# Substitutions in a minibinder against a Brassicaceae S-protein homolog

Target, an S-protein homolog from Brassicaceae: MRKYLLSFFLILISFDSMNSLMPPLFRKFNVEIVNLLGFNKKLKVHCKSGSHDFPITYLNSGEKFQFQFTILLTTLYWCNLWQGPNYKHHVVFDAFLPDKDFIDGTCTGMHRNVCSWIAEEDGIYVINKQFQGEYFMYRWDAPSKNTSTGALASEYEFRNT

Starting minibinder: MRSKFKNLTREERERVVRRQRYIAARSEYVEDIRIDPYQVGPDEYEIDLEIKLRNPELQAALQ

Folding the sequences together gives this model.
């Protein structure tokens, strides 16, 4: 038992030294989707990855859908959101990428290892500690090709300022 | 390191392929990536994904 524990520690030390310039592999990370739509509208949520295909969830006003995972190089989550009551307005976006610029720059949250996506009447926001709050990311009905974090974030920021 | 994506539409397949290539190209951990998408039905796809890591110790830990 102590032999395996020592080997496990040596592997963890190796990973830590590699992480100074790379995404934080093997850390637990949380993503949440929050319904802050007005008029008591429901939010329909469907998130997927390689290891999870979550059930479709309907959120009442103020409710959230939260999930936790371990960061690996293959950890990719995307979420489809539909704005109630008729669910005509829709967007799909990358809710998590195992990329340092995404984790440390975009999906920072206010606390370590938590990323919060907020659905509002005009679009999807992310909680960002550099802006000390909500940062606008995507408008409803944005084409899927435009919801890439790097290019789309720059494009939407320009259009909204 | 191996992974599988299931129940994908064509658009989702394209999203996963693009994102995994982007991640692999930027990662100093990754020596090579193999992405094998295939159709299993009308508008239904799966992806078999294999990442070869540069560090053998990291590779062993993920196996």
């Amino acid at each position: 038992m102590r032999k395996y524990l020592l080997s496990f520690f040596l592997i963890l030390i190796s990973f830590d030294s590699m992480n100074s310039l790379m995404p934080p592999l093997f850390r637990k990370f949380n993503v949440e989707i929050v319904n802050l739509l007005g008029f008591n509208k429901k939010l329909k949520v469907h998130c997927k990855s390689g290891s999870h295909d979550f059930p479709i969830t309907y959120l009442n006003s103020g409710e959230k859908f939260q999930f936790q995972f371990t960061i690996l190089l293959t950890t990719l989550y995307w979420c489809n959101l539909w704005q109630g009551p008729n669910y005509k307005h829709h967007v799909v976006f990358d809710a998590f990428l195992p990329d340092k610029d995404f984790i440390d720059g975009t999906c920072t949250g206010m606390h370590r290892n938590v990323c919060s996506w907020i659905a509002e009447e005009d679009g999807i926001y992310v909680i960002n500690k550099q802006f000390q709050g909500e940062y606008f990311m995507y408008r409803w009905d944005a084409p899927s090709k435009n919801t890439s974090t790097g290019a789309l974030a720059s494009e939407y920021e320009f259009r909204n300022t | 390191m191996r992974s599988k994506f299931k129940n994908l539409t064509r658009e989702e397949r394209e999203r996963v392929v693009r994102r995994q290539r982007y991640i692999a190209a930027r990662s100093e951990y990754v020596e090579d990536i193999r992405i094998d998408p295939y159709q299993v039905g009308p508008d239904e796809y799966e992806i078999d994904l294999e990442i070869k890591l540069r560090n053998p110790e990291l590779q062993a830990a993920l196996q």

All structures and binding outcomes here are computed predictions about the interface, and none has been tested by experiment.

## Ile23Val and Asn55Asp

Ile23, in the binder's first helix, touches target Pro98, while binder loop residue Asn55 grazes target Met18. Predicted binding is improved, and this candidate becomes the parent. Val23 reaches target Leu97 as well as Pro98, binder Gln20 gains target Thr74 and Leu76, and Asp55 makes no lasting contact. The smaller valine may seat the helix better, although neither substitution is isolated.

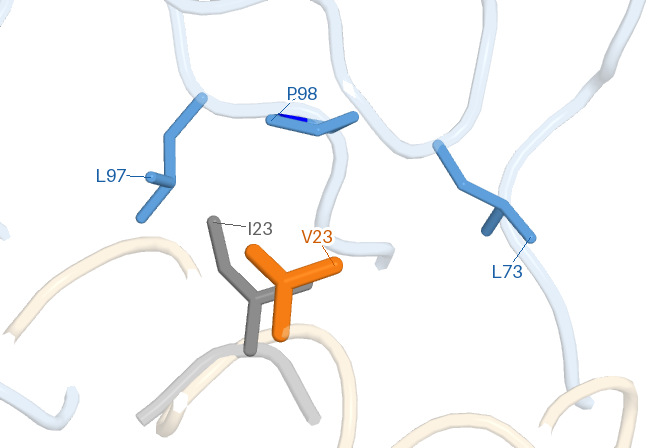
Ile23Val with target Leu73, Leu97 and Pro98, showing the old side chain in gray, the new in orange and target residues in blue. In every panel, a dashed line is a polar contact in that particular model; the description keeps to bonds found in a majority of the models.

## Tyr22Glu and Glu28Pro

The binder's helical Tyr22 lies against target Leu97, Asp99 and Leu152, and its loop residue Glu28 against target Met22. The pair reduces predicted binding. Pro28 keeps the loop contact, but Glu22 disengages, perhaps because a carboxylate suits neither leucines nor aspartate.

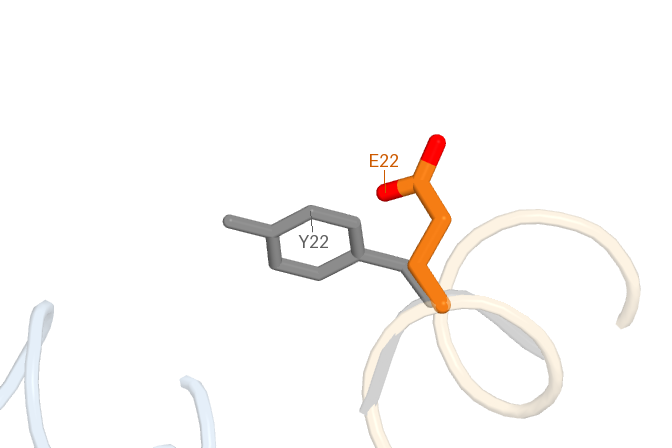
Tyr22Glu, with the old binder overlaid on the new pose and no target residue near enough to draw.

## Ser3His and Arg19Trp

Ser3, in the binder's first strand, touches target Thr74. Its helical Arg19 contacts target Leu76 and Leu97 and forms a salt bridge with Asp94. Predicted binding is reduced. His3 adds a hydrogen bond to target Ser51, and Trp19 trades the bridge for broader packing. The bulky indole may crowd binder Gln20, which loses its target contacts.

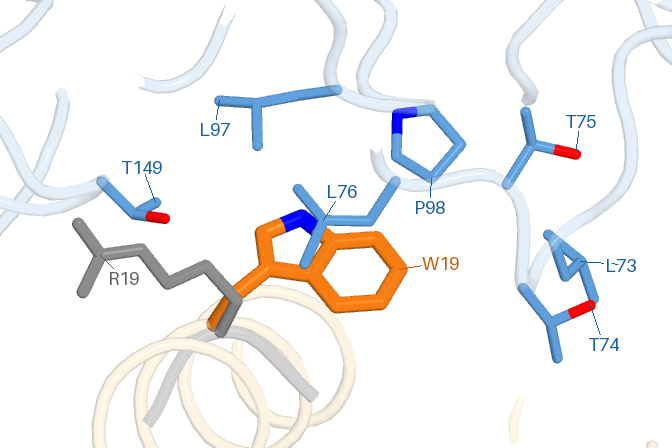
Arg19Trp with target Thr74, Leu76, Leu97, Pro98 and Thr149.

## Tyr22Glu and Ala61Leu

Binder Tyr22, which meets target Leu97, Asp99 and Leu152, is replaced alongside Ala61, an unengaged residue of the binder's second helix. This candidate shows reduced predicted binding. Glu22 only brushes target Ser148, and Leu61 stays unengaged. Both Glu22 candidates thus point to a cost for negative charge here.

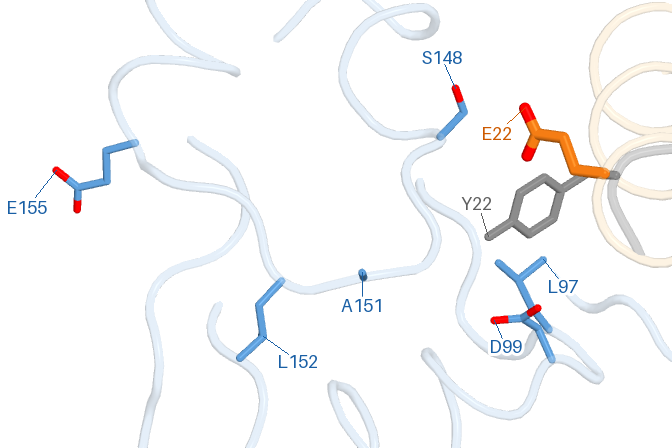
Tyr22Glu with target Leu97, Asp99, Ser148 and Leu152.

## Arg15Lys and Leu58Ile

In the binder's first helix, Arg15 rests on target Trp78 and pairs with Asp94. In its second, Leu58 touches target Phe26. Predicted binding is reduced. Lys15 preserves both interactions, whereas Ile58 loses its contact. Either that loss or lysine's more limited hydrogen bonding could be responsible.

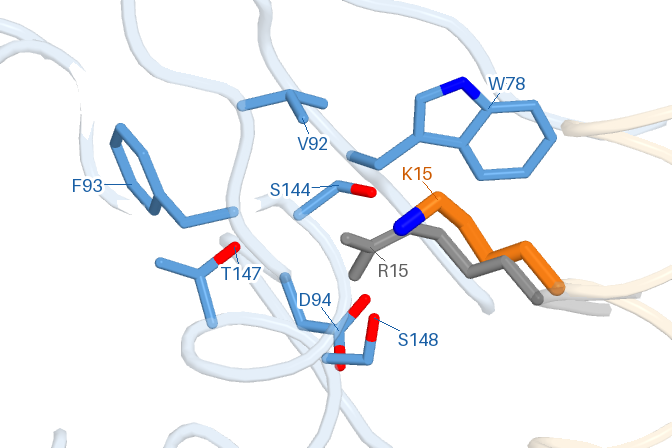
Arg15Lys with target Trp78, Asp94, Ser144 and Thr147.

## Arg15Ile and Glu28Phe

Binder Arg15 engages target Trp78 and Asp94, and binder Glu28 touches target Met22. Replacing both greatly reduces predicted binding. Phe28 retains its partner, but Ile15 has none, the pose shifts, and binder Glu11 loses its hydrogen bond to target Ser144. A long, positive side chain at position 15 probably anchors the helix.

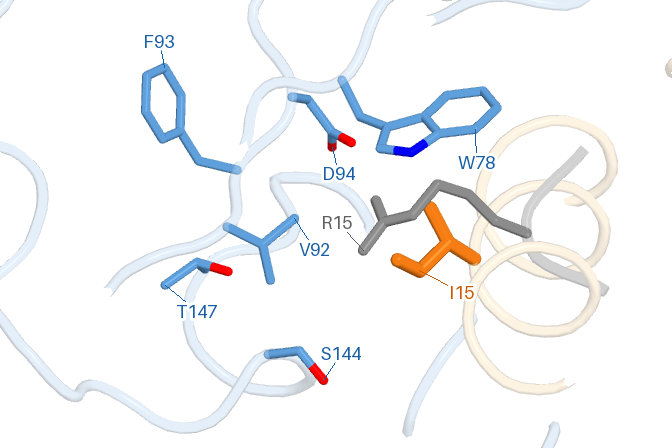
Arg15Ile with target Trp78, Asp94 and Ser144.

## Ser3Gln and Leu62Trp

Binder Ser3 adjoins target Thr74, and Leu62, in the binder's second helix, meets target Phe26. Predicted binding is essentially unchanged, so the parent is kept. Gln3 adds a hydrogen bond to the backbone of target Gly50, and Trp62 extends to target Leu72. Contacts lost by binder Phe5 and Gln20 may offset these gains.

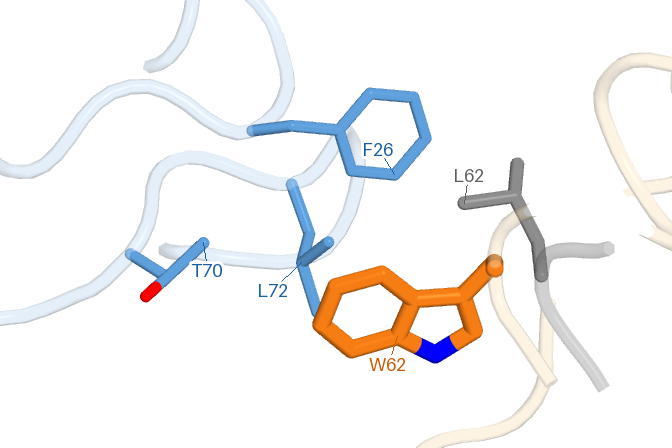
Leu62Trp with target Phe26, Thr70 and Leu72.

## Lys4Met and Leu58Phe

Binder Lys4, in the first strand, skims target Gly50, while binder Leu58 contacts target Phe26. The result is reduced predicted binding. Met4 remains peripheral, and Phe58 moves to target Met18. As with Ile58, leaving the target's aromatic ring may be the cost.

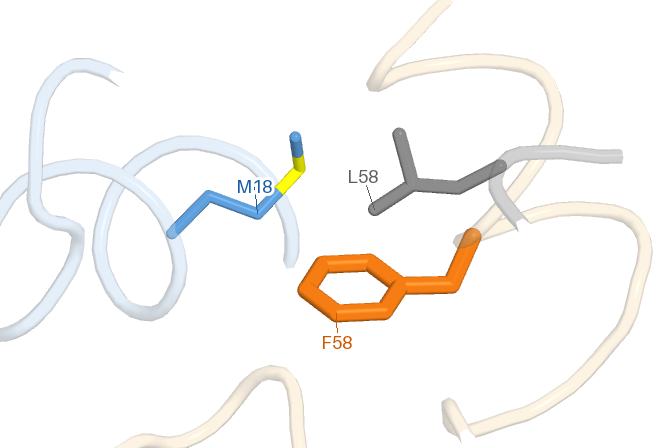
Leu58Phe with target Met18, the old binder overlaid on the new pose.

## Gln20Met and Ile51Leu

The binder's helical Gln20 touches target Thr74 and Leu76, while Ile51, in its third strand, scarcely reaches target Leu73 and Thr74. Predicted binding is improved, making this candidate the new parent. Met20 adds target Pro98, Leu51 settles against target Leu73 and Thr74, and binder Ser3 and Arg15 gain hydrogen bonds. Better nonpolar packing is a plausible cause, although the two contributions cannot be separated.

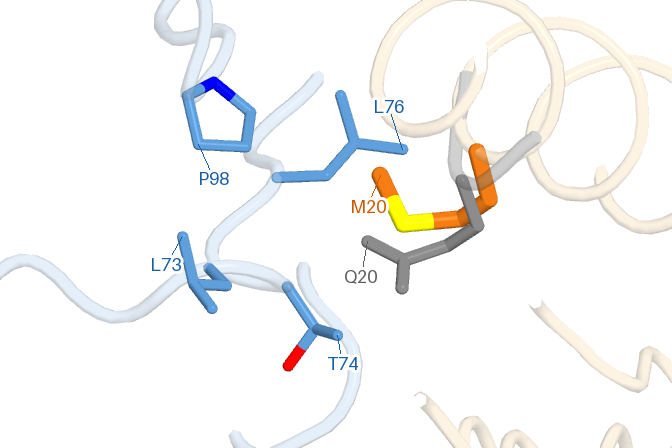
Gln20Met with target Leu73, Thr74, Leu76 and Pro98.

## Leu49Ile and Arg54Lys

Leu49, in the binder's third strand, contacts target Thr74, whereas binder loop residue Arg54 has no stable partner. The substitutions leave predicted binding about unchanged and are not retained. Ile49 only grazes the threonine and Lys54 stays free, suggesting that looser nonpolar contact is tolerated.

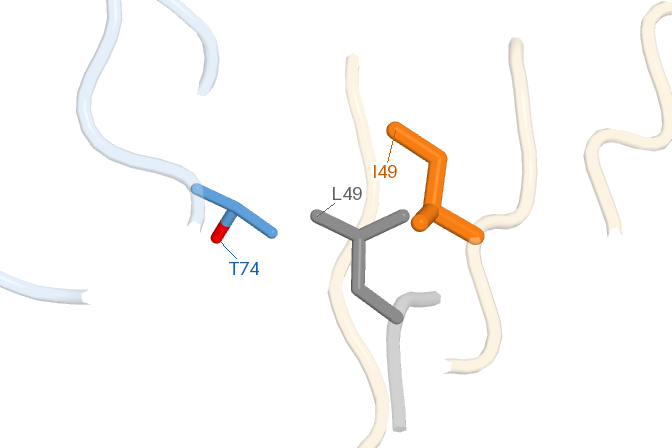
Leu49Ile with target Thr74.

## Glu11Tyr and Glu12Tyr

Early in the binder's first helix, Glu11 hydrogen-bonds to target Ser144. Binder Glu12 forms a salt bridge with target Lys48 and a hydrogen bond with Trp78. Predicted binding is sharply reduced. The candidate cannot be placed reliably, so its contacts are unknown. Lost charge pairing and added bulk are both plausible causes.

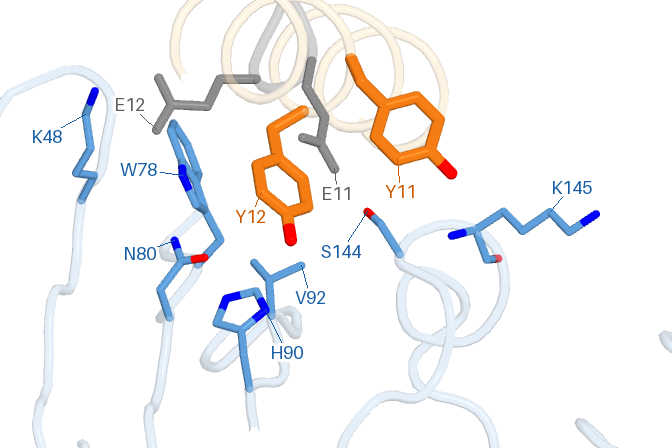
Glu11Tyr and Glu12Tyr overlaid on the parent's pose, with target Lys48, Trp78 and Ser144.

## Ser3Lys and Leu62Val

Binder Ser3 now hydrogen-bonds to target Thr74, and binder Leu62 touches target Phe26. Predicted binding is effectively unchanged, and the parent stays. Lys3 bonds to target Ser51 instead, while Val62 keeps the aromatic contact, so each may be an adequate replacement.

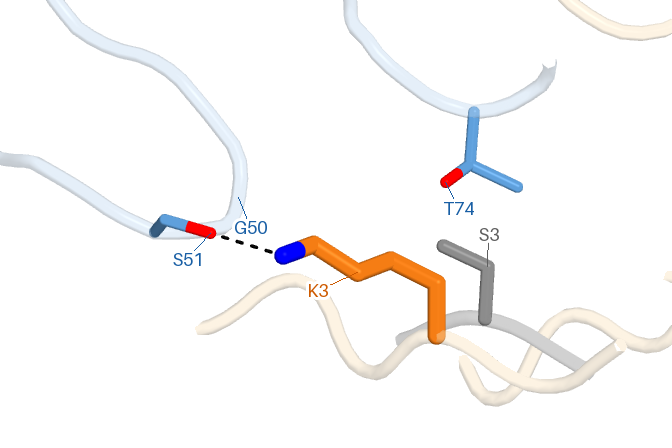
Ser3Lys with target Gly50, Ser51 and Thr74.

## Arg19Thr and Leu62Phe

Binder Arg19 bridges to target Asp94 and touches Leu76, Leu97, Ser148 and Thr149. Binder Leu62 meets target Phe26. With predicted binding roughly unchanged, neither substitution is adopted. Thr19 keeps only the leucine contacts, while Phe62 adds target Leu72 and Leu73. The bridge appears dispensable, or gains elsewhere compensate.

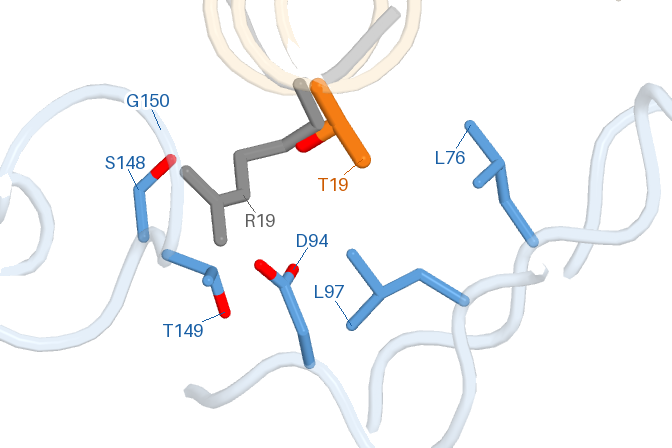
Arg19Thr with target Leu76, Asp94, Leu97, Ser148 and Thr149.

## Ser3Val and Arg26Pro

Binder Ser3 hydrogen-bonds to target Thr74, and Arg26, late in the binder's first helix, forms salt bridges with target Asp99 and Asp101. A large reduction in predicted binding follows. Val3 keeps contact without the hydrogen bond, and Pro26 disengages. Proline removes the charge pairing and may distort the helix, although valine could contribute.

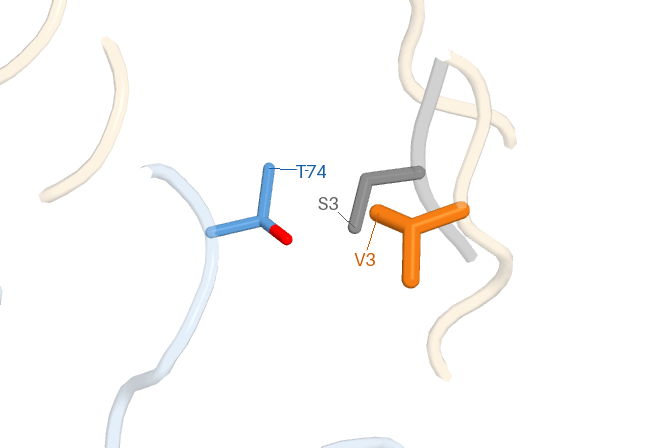
Ser3Val with target Thr74.

## Leu49Asn and Leu62Trp

Binder Leu49 and Leu62 touch target Thr74 and Phe26, respectively. Predicted binding is reduced. Trp62 adds target Leu72 and Leu73, but Asn49 loses contact and binder Ser3 loses its hydrogen bond. Since Trp62 is tolerated in an earlier candidate, the polar Asn49 is the likelier cause.

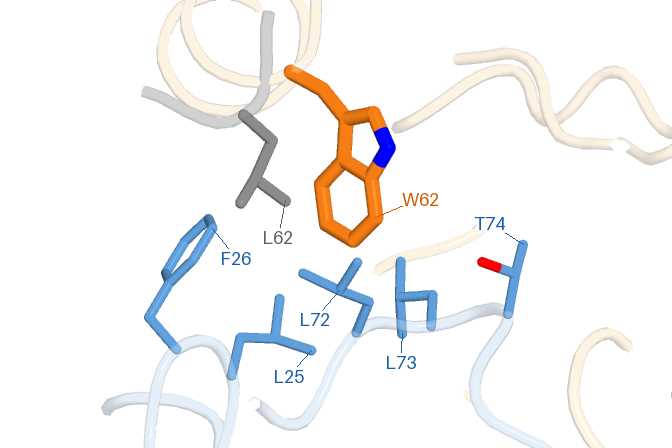
Leu62Trp with target Phe26, Leu72 and Leu73.

## Ser3Val and Val23Ile

Binder Ser3 bonds to target Thr74, while binder Val23 sits against target Leu97 and Pro98. Together, the substitutions reduce predicted binding. Val3 lacks the bonding hydroxyl, and the restored Ile23 exchanges target Leu97 for Asp99, probably a poorer neighbor for a hydrocarbon. Either change may matter.

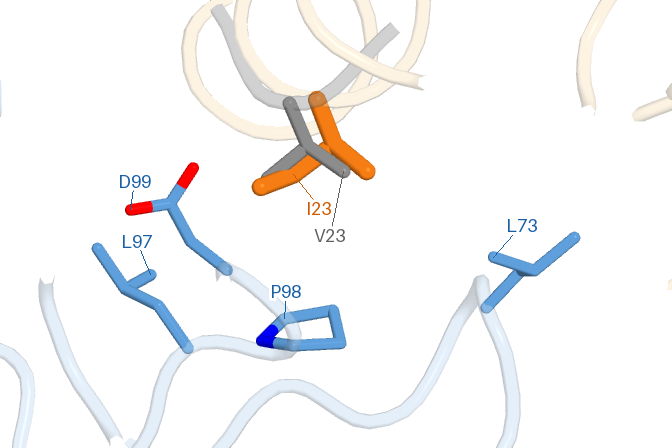
Val23Ile with target Leu97, Pro98 and Asp99.

## Arg19Ser and Tyr22Leu

Binder Arg19 pairs with target Asp94 amid contacts including Leu76 and Leu97, and binder Tyr22 also touches target Leu97. Predicted binding is about unchanged, leaving the parent in place. Ser19 keeps target Leu76 and hydrogen-bonds to Asp94, while Leu22 meets target Thr149. New hydrogen bonds from binder Arg15 to the target backbone may compensate for the lost bridge.

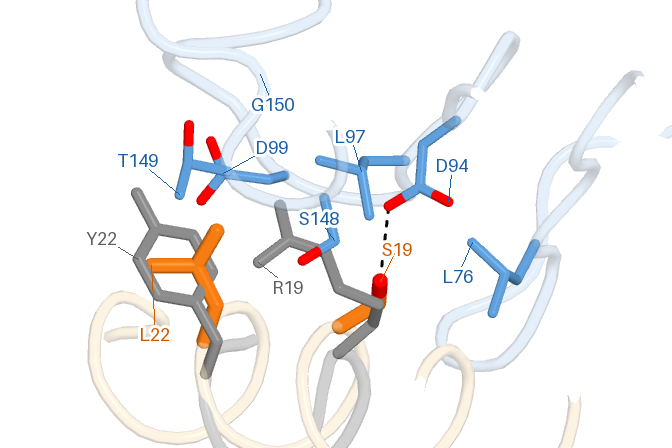
Arg19Ser and Tyr22Leu with target Leu76, Asp94, Leu97 and Thr149.

## The design carrying Gln20Met, Ile23Val, Ile51Leu and Asn55Asp

The best design has a confidently modelled interface and greatly improved predicted binding relative to the start.

Final sequence: MRSKFKNLTREERERVVRRMRYVAARSEYVEDIRIDPYQVGPDEYEIDLELKLRDPELQAALQ

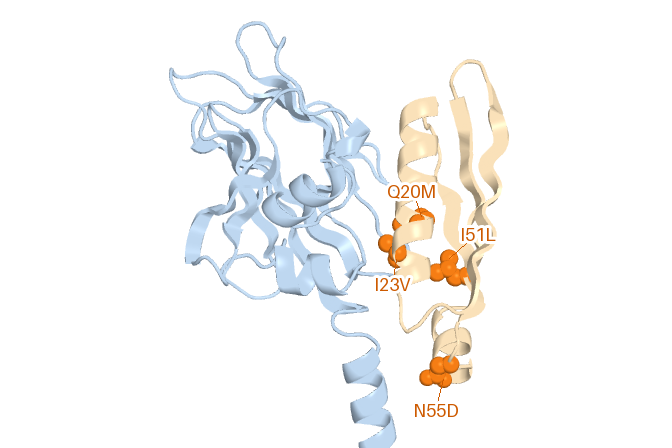
The final complex, with the target pale blue, the binder pale orange and side chains differing from the start as orange spheres.

The predictions favor a first helix with charged anchors flanking a nonpolar middle. At one end, acidic binder Glu11 and Glu12 engage target Ser144, Lys48 and Trp78, while binder Arg15 spans target Trp78 and Asp94. At the other, binder Arg26 pairs with target Asp99 and Asp101. Between them, binder Met20 and the compact Val23, supported by strand residues Leu49 and Leu51, cover target Leu73, Thr74, Leu76, Leu97 and Pro98.

Binder position 3 accepts several hydrogen-bonding side chains, position 19 accepts small polar ones, and position 62 accepts hydrophobic ones of varied size. The predictions also favor keeping binder Leu58, although the final contacts do not explain why. They disfavor removing the charged anchors or introducing tryptophan at 19, glutamate at 22, asparagine at 49 or valine at 3. Because substitutions come in pairs, these single-position preferences remain inferences.